Scientist: How does the starting nanobody sit on its target, a DUF302 domain-containing protein from a Flavobacteriales bacterium?

Target: MKIIFILMFFSLKLYSQINTDMIEVRLLYIKSASDYKSCLKLDSITKQFSKEKFPILYSYNISSSLLSCNHIKNPIKKYAIFKQKSKDLDNIVIENPNSIEIRFLRYMIQSNAPQFLGYDTKIDSDYKFVLDNLNRIDKSLQEFICDLINKQKI

Starting nanobody: QVQLQESGGGLVQAGGSLRLSCAASGSISSISTMGWYRQAPGKLRELVAAIFNDGSIHYADSVKGRFTISRDNAKNTVYLQMNSLKAEDTAVYYCNARARDSSRRYVYWGQGTQVTVSS

Structure prediction before any mutation:
């Protein structure tokens, strides 16, 4: 009886930390385009999550890699990261086509990537999907998404 | 650069109609989406309707069947026909355009037009 309650308590603590981590993940994401330290922190706290169990957190790790291109000066390295990670982002969307947060993350990368990279063919479809499904997510996530998609520039 | 000019707001009785217009000027070829948002006092700005370059349309659930968005490509103008107006439709209505040039995404807003629905 005591050991079972202790293990249940540790499991509930771990679950609560994961939920709190999503608030930090989203705050770090906002900062990562302009602040390399925040980008590295986002990578650090998201890199252990598997796409099978935690596809949203996995997608934030992909996003951290794509956002790191704002902070890397070597154009060959930037392009190599971008090609690999944009392919990974497309694959996670294919595997999770109805995730509003994952489609939002792909919208943001496509809308902010330089046009010569050719990563812009799904901007409107991802945006429409997010709009069509905003009423299916909680208010805090709605506010996060809407604040970012409605900014004049990023 | 894109400039947006809204018009057509005003005071109307419940059950009445208004037609909002939003004329776009400037670098209009880069626009992919135009739409309408609204903001009532003390509330967050919310989507009302959007129209995409491919002609697809999105409506908020609260306005479906009452509001119609349309586009006149010759005038670069988007319209919002608002029918069966209710008191809860009272807000400042903002036109919005989403555009992209070679390296940047831009979201442009008009100055807003007041719609007031009296009961």
């Amino acid at each position: 009886m005591k050991i079972i309650f202790i293990l249940m308590f540790f499991s509930l603590k771990l679950y609560s930390q994961i939920n709190t981590d999503m608030i930090e993940v989203r705050l770090l994401y906002i900062k990562s385009a302009s602040d390399y330290k925040s980008c590295l922190k986002l990578d650090s706290i998201t890199k252990q999550f598997s796409k099978e169990k935690f596809p949203i957190l996995y997608s934030y790790n992909i996003s951290s890699s794509l956002l790191s291109c704002n902070h890397i000066k070597n154009p060959i390295k930037k392009y190599a990261i971008f090609k690999q990670k944009s392919k990974d982002l497309d694959n996670i969307v294919i595997e999770n086509p109805n995730s509003i947060e994952i489609r939002f993350l792909r919208y943001m990368i496509q809308s902010n990537a330089p046009q010569f990279l050719g990563y812009d063919t799904k901007i409107d479809s991802d945006y429409k999907f997010v709009l069509d499904n905003l009423n299916r997510i909680d208010k805090s996530l709605q506010e996060f998404i809407c604040d970012l998609i409605n900014k004049q520039k990023i | 650069q894109v400039q947006l000019q809204e018009s057509g707001g005003g005071l109307v009785q419940a059950g009445g109609s208004l037609r909002l217009s939003c004329a776009a000027s400037g670098s209009i070829s880069s626009i992919s989406t135009m739409g309408w948002y609204r903001q009532a006092p003390g509330k967050l700005r919310e989507l009302v309707a959007a129209i995409f370059n491919d002609g697809s349309i999105h409506y908020a659930d609260s306005v479906k069947g009452r509001f119609t968005i349309s586009r006149d490509n010759a005038k670069n103008t988007v319209y919002l026909q608002m029918n069966s107006l209710k008191a809860e439709d009272t807000a400042v209505y903002y036109c919005n355009a989403r555009a992209r040039d070679s390296s940047r995404r831009y979201v442009y807003w008009g100055q807003g037009t007041q719609v007031t629905v009296s009961s």

Colleague: The structures and the shifts in binding are all computed, not measured. Numbering runs sequentially along each chain, without an antibody scheme. CDR1, CDR2 and part of the framework lie against the target helix bearing Asp124, Tyr127 and Leu131. CDR3 reaches target residues from Gln110 to Asp120, and joins the framework around target Tyr127 and Asn150.

Scientist: What does Arg100→Lys do in CDR3?

Colleague: It is predicted to destabilize the complex severely. Arginine forms a salt bridge with target Asp120 and hydrogen bonds to the target backbone at Gln110, Ser111 and Ala113. Lysine keeps the charge but probably cannot reproduce that network, and the variant has no reliable pose.

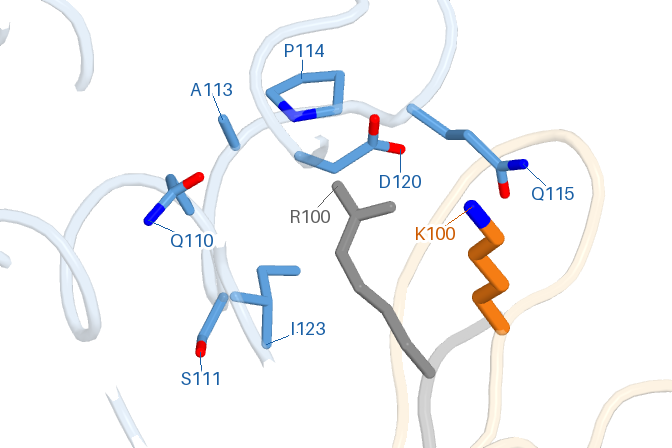
Arg100→Lys, with the old side chain gray, the new one orange, and target residues including Ser111 and Asp120 blue. Throughout, dashed lines are the polar contacts of just the one model drawn; some don't hold up in repeat predictions, and the text doesn't count them.

Scientist: And Arg105→Leu, in the same loop?

Colleague: This is predicted to stabilize the complex, and becomes the working design. Arginine hydrogen-bonds to target Ser111, Leu148 and Ile149, whereas leucine rests against target Ser111 and Ile123. A compact hydrophobic side chain may suit the space beside that isoleucine better.

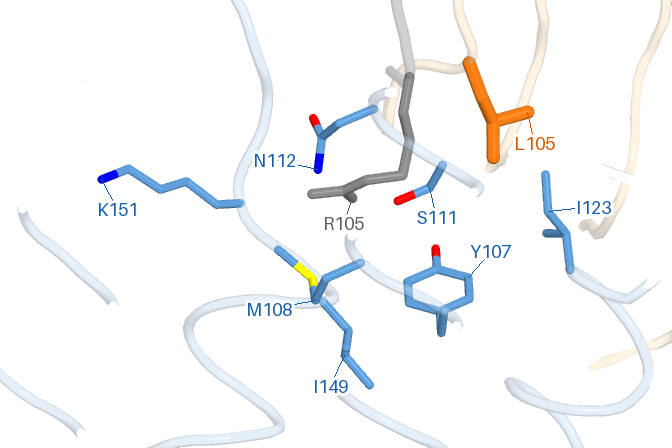
Arg105→Leu among target Ser111, Ile123 and Ile149.

Scientist: What about Asn96→Arg with Ser102→Asp, both in CDR3?

Colleague: Strong destabilization is predicted. Asparagine only grazes target Tyr127, while arginine hydrogen-bonds to target Tyr107, Tyr127 and Gln152. However, binder Tyr37 loses its hold on target Asn150, and position 102 loses a faint contact with target Gln115. The arginine may disturb its neighbours, but the two effects cannot be separated.

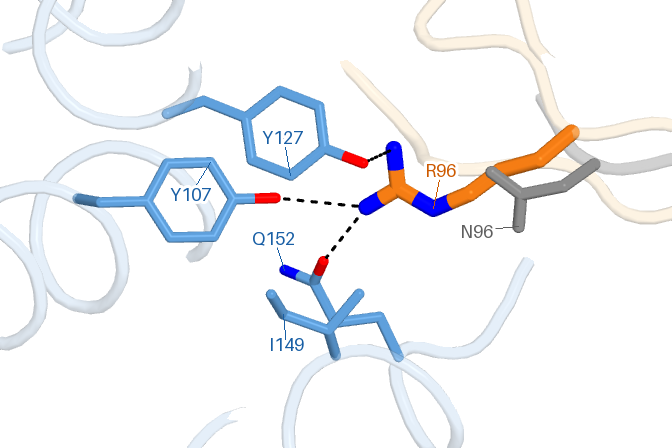
Asn96→Arg with target Tyr107, Tyr127 and Gln152.

Scientist: How does Arg98→Pro fare in CDR3?

Colleague: It is predicted to destabilize the complex greatly, leaving no dependable pose. Arginine hydrogen-bonds to target Tyr107, Tyr127, Asn150 and the Ile149 backbone. Proline can supply none of those bonds and may also distort the loop.

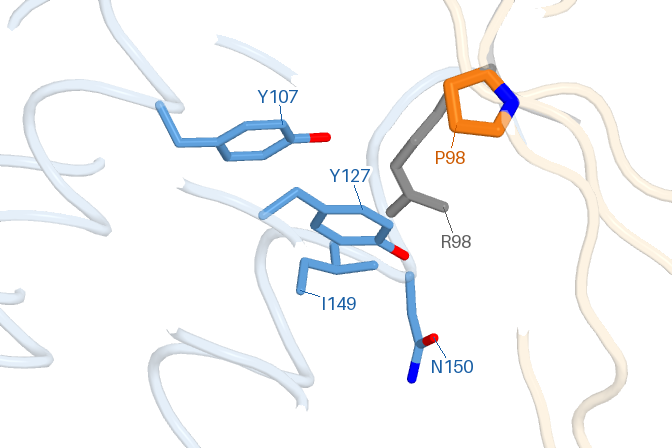
Arg98→Pro near target Tyr107, Tyr127, Ile149 and Asn150.

Scientist: And Ser32→Tyr in CDR1?

Colleague: The prediction is a less stable complex. A hydrogen bond to target Asp124 gives way to packing against target Ile123, and CDR3 contacts shift. The ring may be awkward to accommodate.

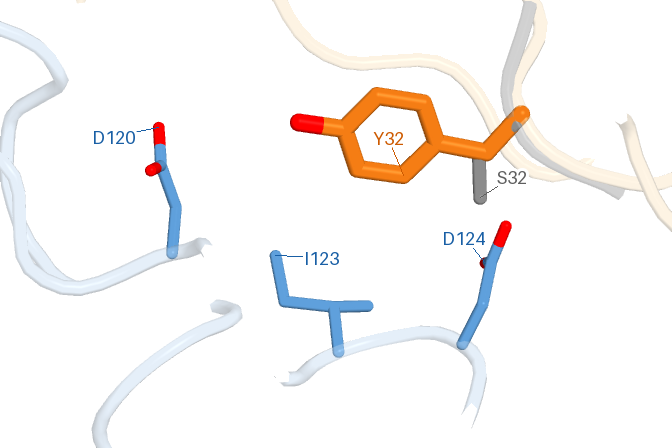
Ser32→Tyr beside target Asp120, Ile123 and Asp124.

Scientist: What happens with Ile57→Thr in CDR2 plus Ser103→Ala in CDR3?

Colleague: Together they are predicted to stabilize the complex, so both join the working design. Position 57 just brushes target Lys128 either way. The backbone hydrogen bond with target Gln115 passes from binder residue 103 to Ser102, and binder Arg100 gains one to target Ala113. The loop may settle better, though neither change can be credited alone.

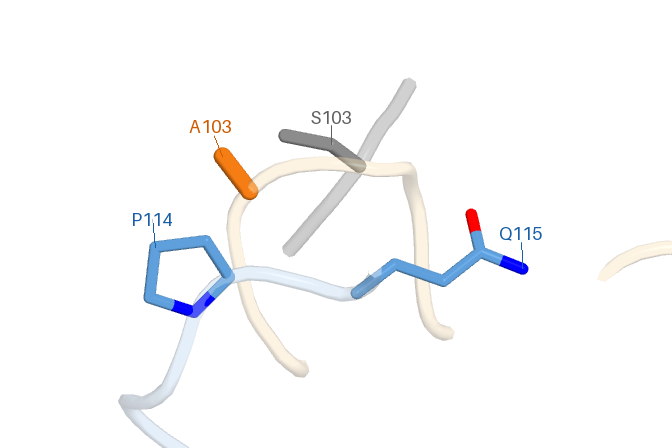
Ser103→Ala beside target Pro114 and Gln115.

Scientist: Next door, what about Ser102→Pro?

Colleague: Predicted stability is essentially unchanged, and the working design stays. Proline keeps the backbone bond with target Gln115, which suggests the serine hydroxyl is dispensable.

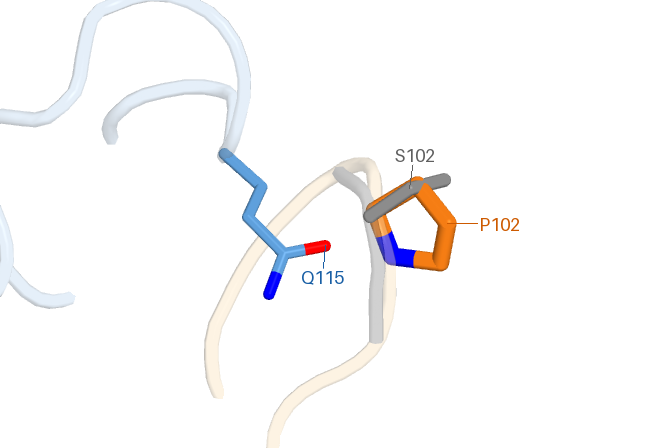
Ser102→Pro next to target Gln115.

Scientist: And Arg98→Phe with Tyr108→Thr, both in CDR3?

Colleague: They are predicted to destabilize the complex sharply, and the nanobody cannot be placed with confidence. Binder Tyr108 only skims target Gln152, whereas Arg98 bonds to target Tyr127, Ile149 and Asn150. Phenylalanine's lack of polar groups is the likelier cause, although the pair does not prove it.

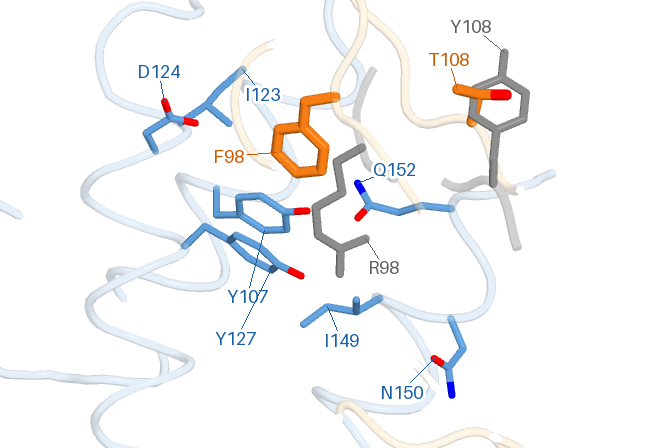
Arg98→Phe and Tyr108→Thr with target residues including Tyr127, Asn150 and Gln152.

Scientist: What do Arg104→Gln and Val107→Arg do in that loop?

Colleague: A large destabilization is predicted. Glutamine loosens the contact with target Asn112. Where valine makes only glancing contacts, arginine bonds to target Tyr127 and Ile149, but framework Tyr37 and Leu44 lose target Asn150 and Glu143, respectively. As in the Asn96→Arg variant, new bonds may come at the framework's expense.

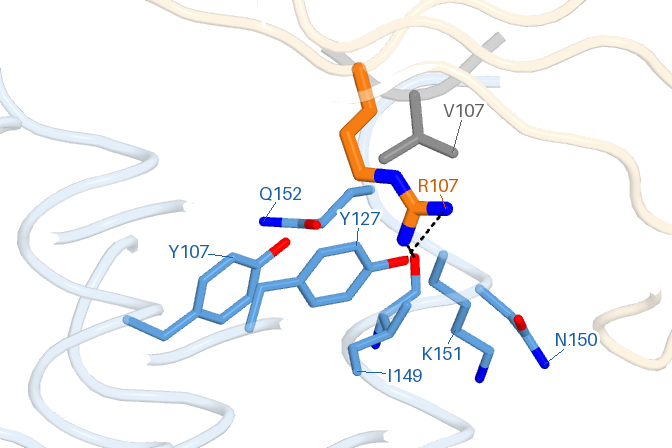
Val107→Arg among target Tyr127, Ile149 and Gln152.

Scientist: How about Asp54→Asn in CDR2, with Asp101→Thr and Ser102→Pro in CDR3?

Colleague: This variant is predicted to stabilize the complex, and all three changes carry forward. Their own contacts do not explain why: position 54 still has no lasting partner, 101 grazes target Gln115, and 102 keeps its backbone bond. Nearby, binder Arg100 gains packing against target Gln115, and binder Arg104 a hydrogen bond to target Asn112. Since proline alone is neutral, removing two negative charges may help.

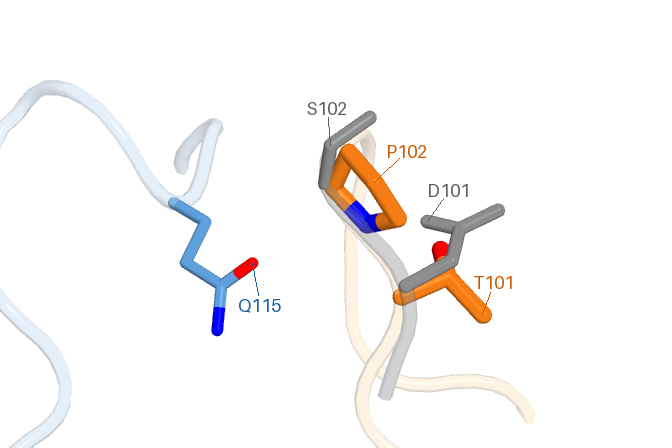
Ser102→Pro and Asp101→Thr beside target Gln115.

Scientist: And Phe52→Tyr in CDR2 with Arg100→Thr in CDR3?

Colleague: The pair is predicted to destabilize the complex heavily, with no trustworthy pose. Phenylalanine lies against target Asp124, Tyr127 and Lys128, where an added hydroxyl might not fit. Threonine cannot replace the salt bridge to target Asp120, and the lysine result makes losing Arg100 the main suspect.

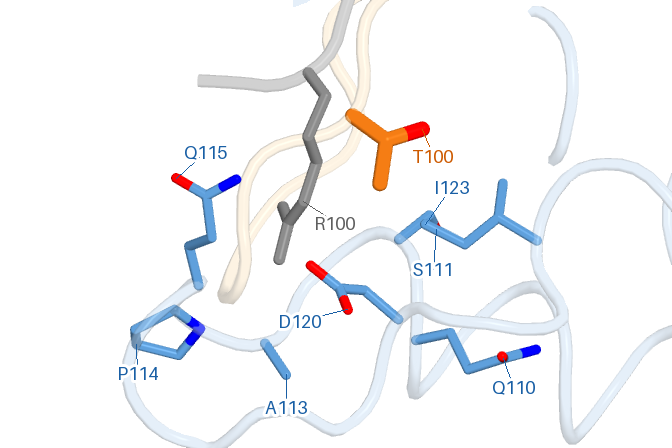
Arg100→Thr, laid onto the earlier design's pose, near target Ala113, Gln115 and Asp120.

Scientist: Back in CDR1, what does Ser32→Gly do?

Colleague: It is predicted to leave stability about the same, and is not adopted. Serine by now only brushes target Asp124, and glycine makes no persistent contact, so there seems little to lose.

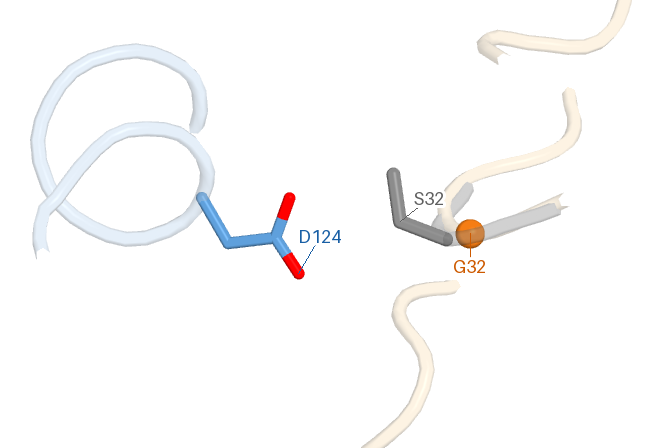
Ser32→Gly near target Asp124.

Scientist: What about Ala103→Pro in CDR3?

Colleague: That is predicted to destabilize the complex. Alanine lightly touches target Asn112 through Pro114. The new proline takes over the backbone bond to target Gln115 from binder Pro102, while binder Arg100 loses its bond to target Ala113. Consecutive prolines may force a less suitable loop shape.

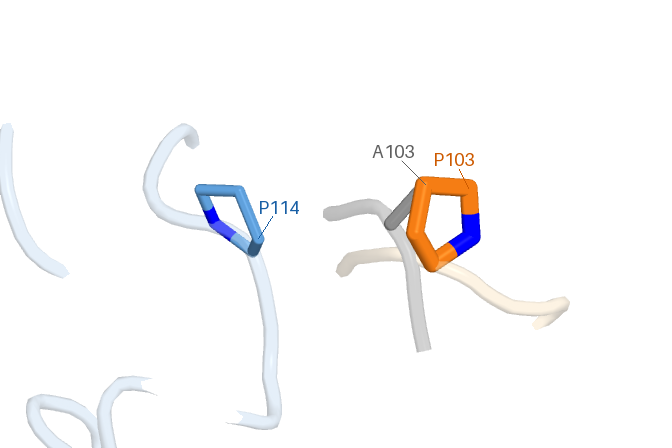
Ala103→Pro beside target Pro114.

Scientist: And Ala103→Ile?

Colleague: No real shift in stability is predicted, so alanine stays. Isoleucine makes the same light contacts, apparently finding no pocket for its extra bulk.

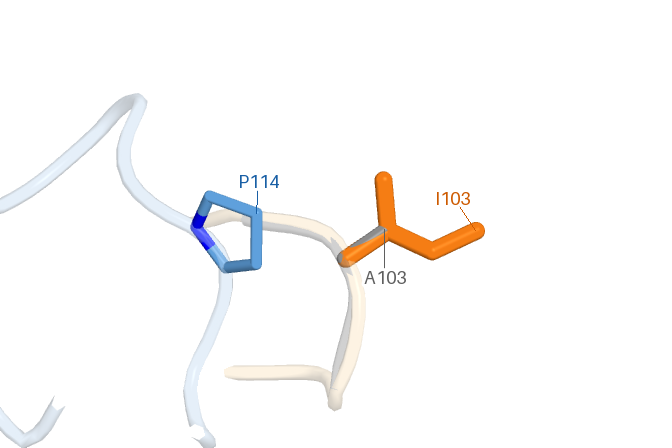
Ala103→Ile beside target Pro114.

Scientist: What of Thr33→Val in CDR1, with Arg104→Gly and Val107→Ala in CDR3?

Colleague: These are predicted to destabilize the complex. Valine still lies against target Tyr127 but lacks threonine's hydroxyl for bonding to target Asp124. Glycine gives up target Asn112, alanine makes only faint contacts, and the framework loses target Asn150 and Glu143. Any of these could contribute.

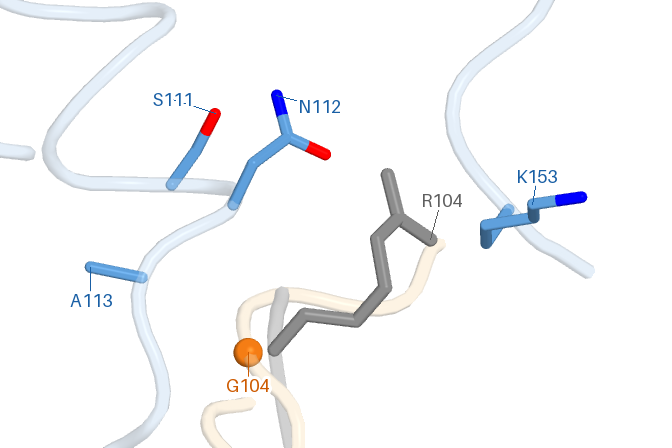
Arg104→Gly near target Ser111, Asn112 and Lys153.

Scientist: And Thr33→Gly with Arg104→Glu?

Colleague: The predicted destabilization is large. Glycine abandons target Asp124 and Tyr127, while glutamate still touches target Asn112 without the hydrogen bond. Binder Arg98 also loses its bonds to target Tyr127, Ile149 and Asn150, suggesting that the disturbance spreads.

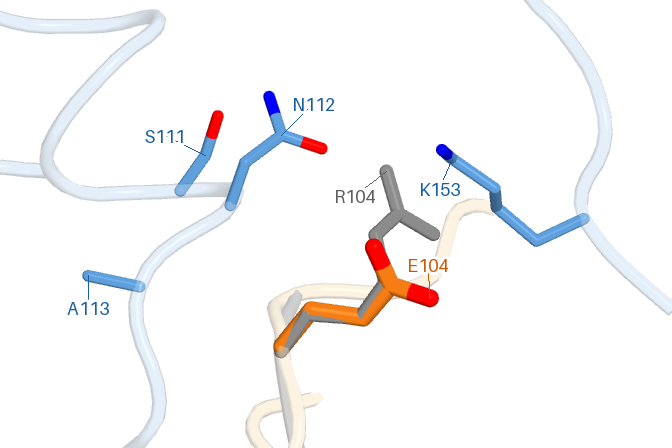
Arg104→Glu near target Asn112 and Lys153.

Scientist: What about Ser32→Asn, Phe52→His and Val107→Phe, one in each CDR?

Colleague: They are predicted to destabilize the complex strongly. Histidine may pack less well than phenylalanine against the target's Tyr127 helix, and a ring at binder position 107 may crowd target Ile149 and Asn150, which valine only grazes. No reliable pose emerges, so the cause is uncertain.

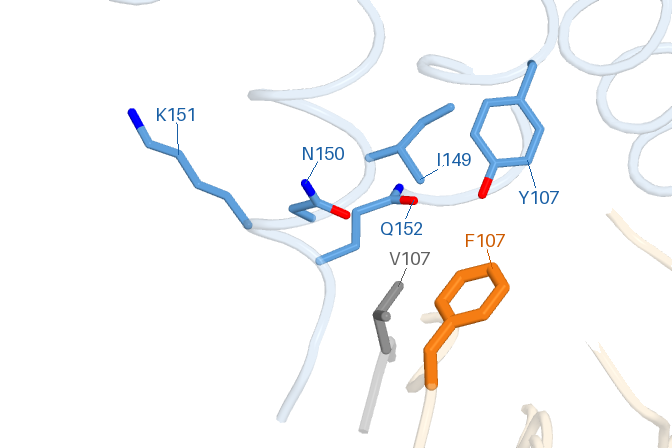
Val107→Phe among target Ile149, Asn150 and Gln152.

Scientist: Which design comes out best overall?

Colleague: The one carrying Asp54→Asn, Ile57→Thr, Asp101→Thr, Ser102→Pro, Ser103→Ala and Arg105→Leu. It is predicted to form a far more stable complex than the starting design, with a confidently modelled interface.

Its sequence: QVQLQESGGGLVQAGGSLRLSCAASGSISSISTMGWYRQAPGKLRELVAAIFNNGSTHYADSVKGRFTISRDNAKNTVYLQMNSLKAEDTAVYYCNARARTPARLYVYWGQGTQVTVSS

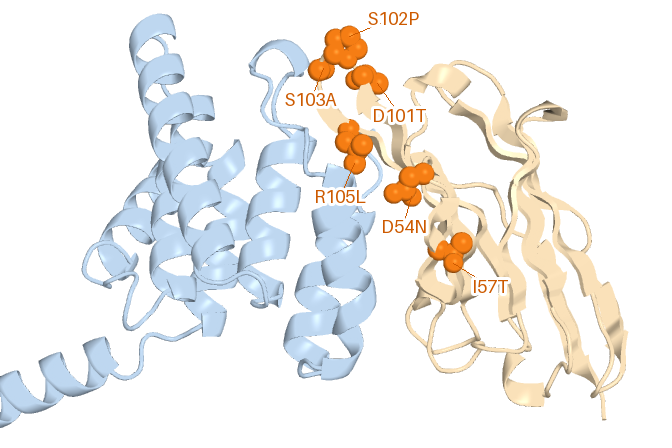
The final complex, with the target pale blue, the binder pale orange, and side chains that differ from the start as orange spheres.

Scientist: So what does this target want from a binder?

Colleague: The predictions favor two CDR3 arginines: Arg98 bonding to target Tyr127, Ile149 and Asn150, and Arg100 linking target Asp120 with the Ala113 backbone. They favor leucine at binder position 105 against target Ile123, and a loop that presents the backbone of residue 102 to target Gln115. Along the target helix, the favored designs keep binder Thr33's hydroxyl and Phe52's ring, while framework Tyr37 holds target Asn150. Binder Arg104 and neutral residues at 54 and 101 also appear useful, though only combined changes support that.

The predictions disfavor replacing Arg98 or Arg100, even with lysine at 100, as well as tyrosine at binder position 32 and proline at 103 beside Pro102. Large side chains at binder positions 96 and 107 also look risky, since the contacts they add may displace those already there.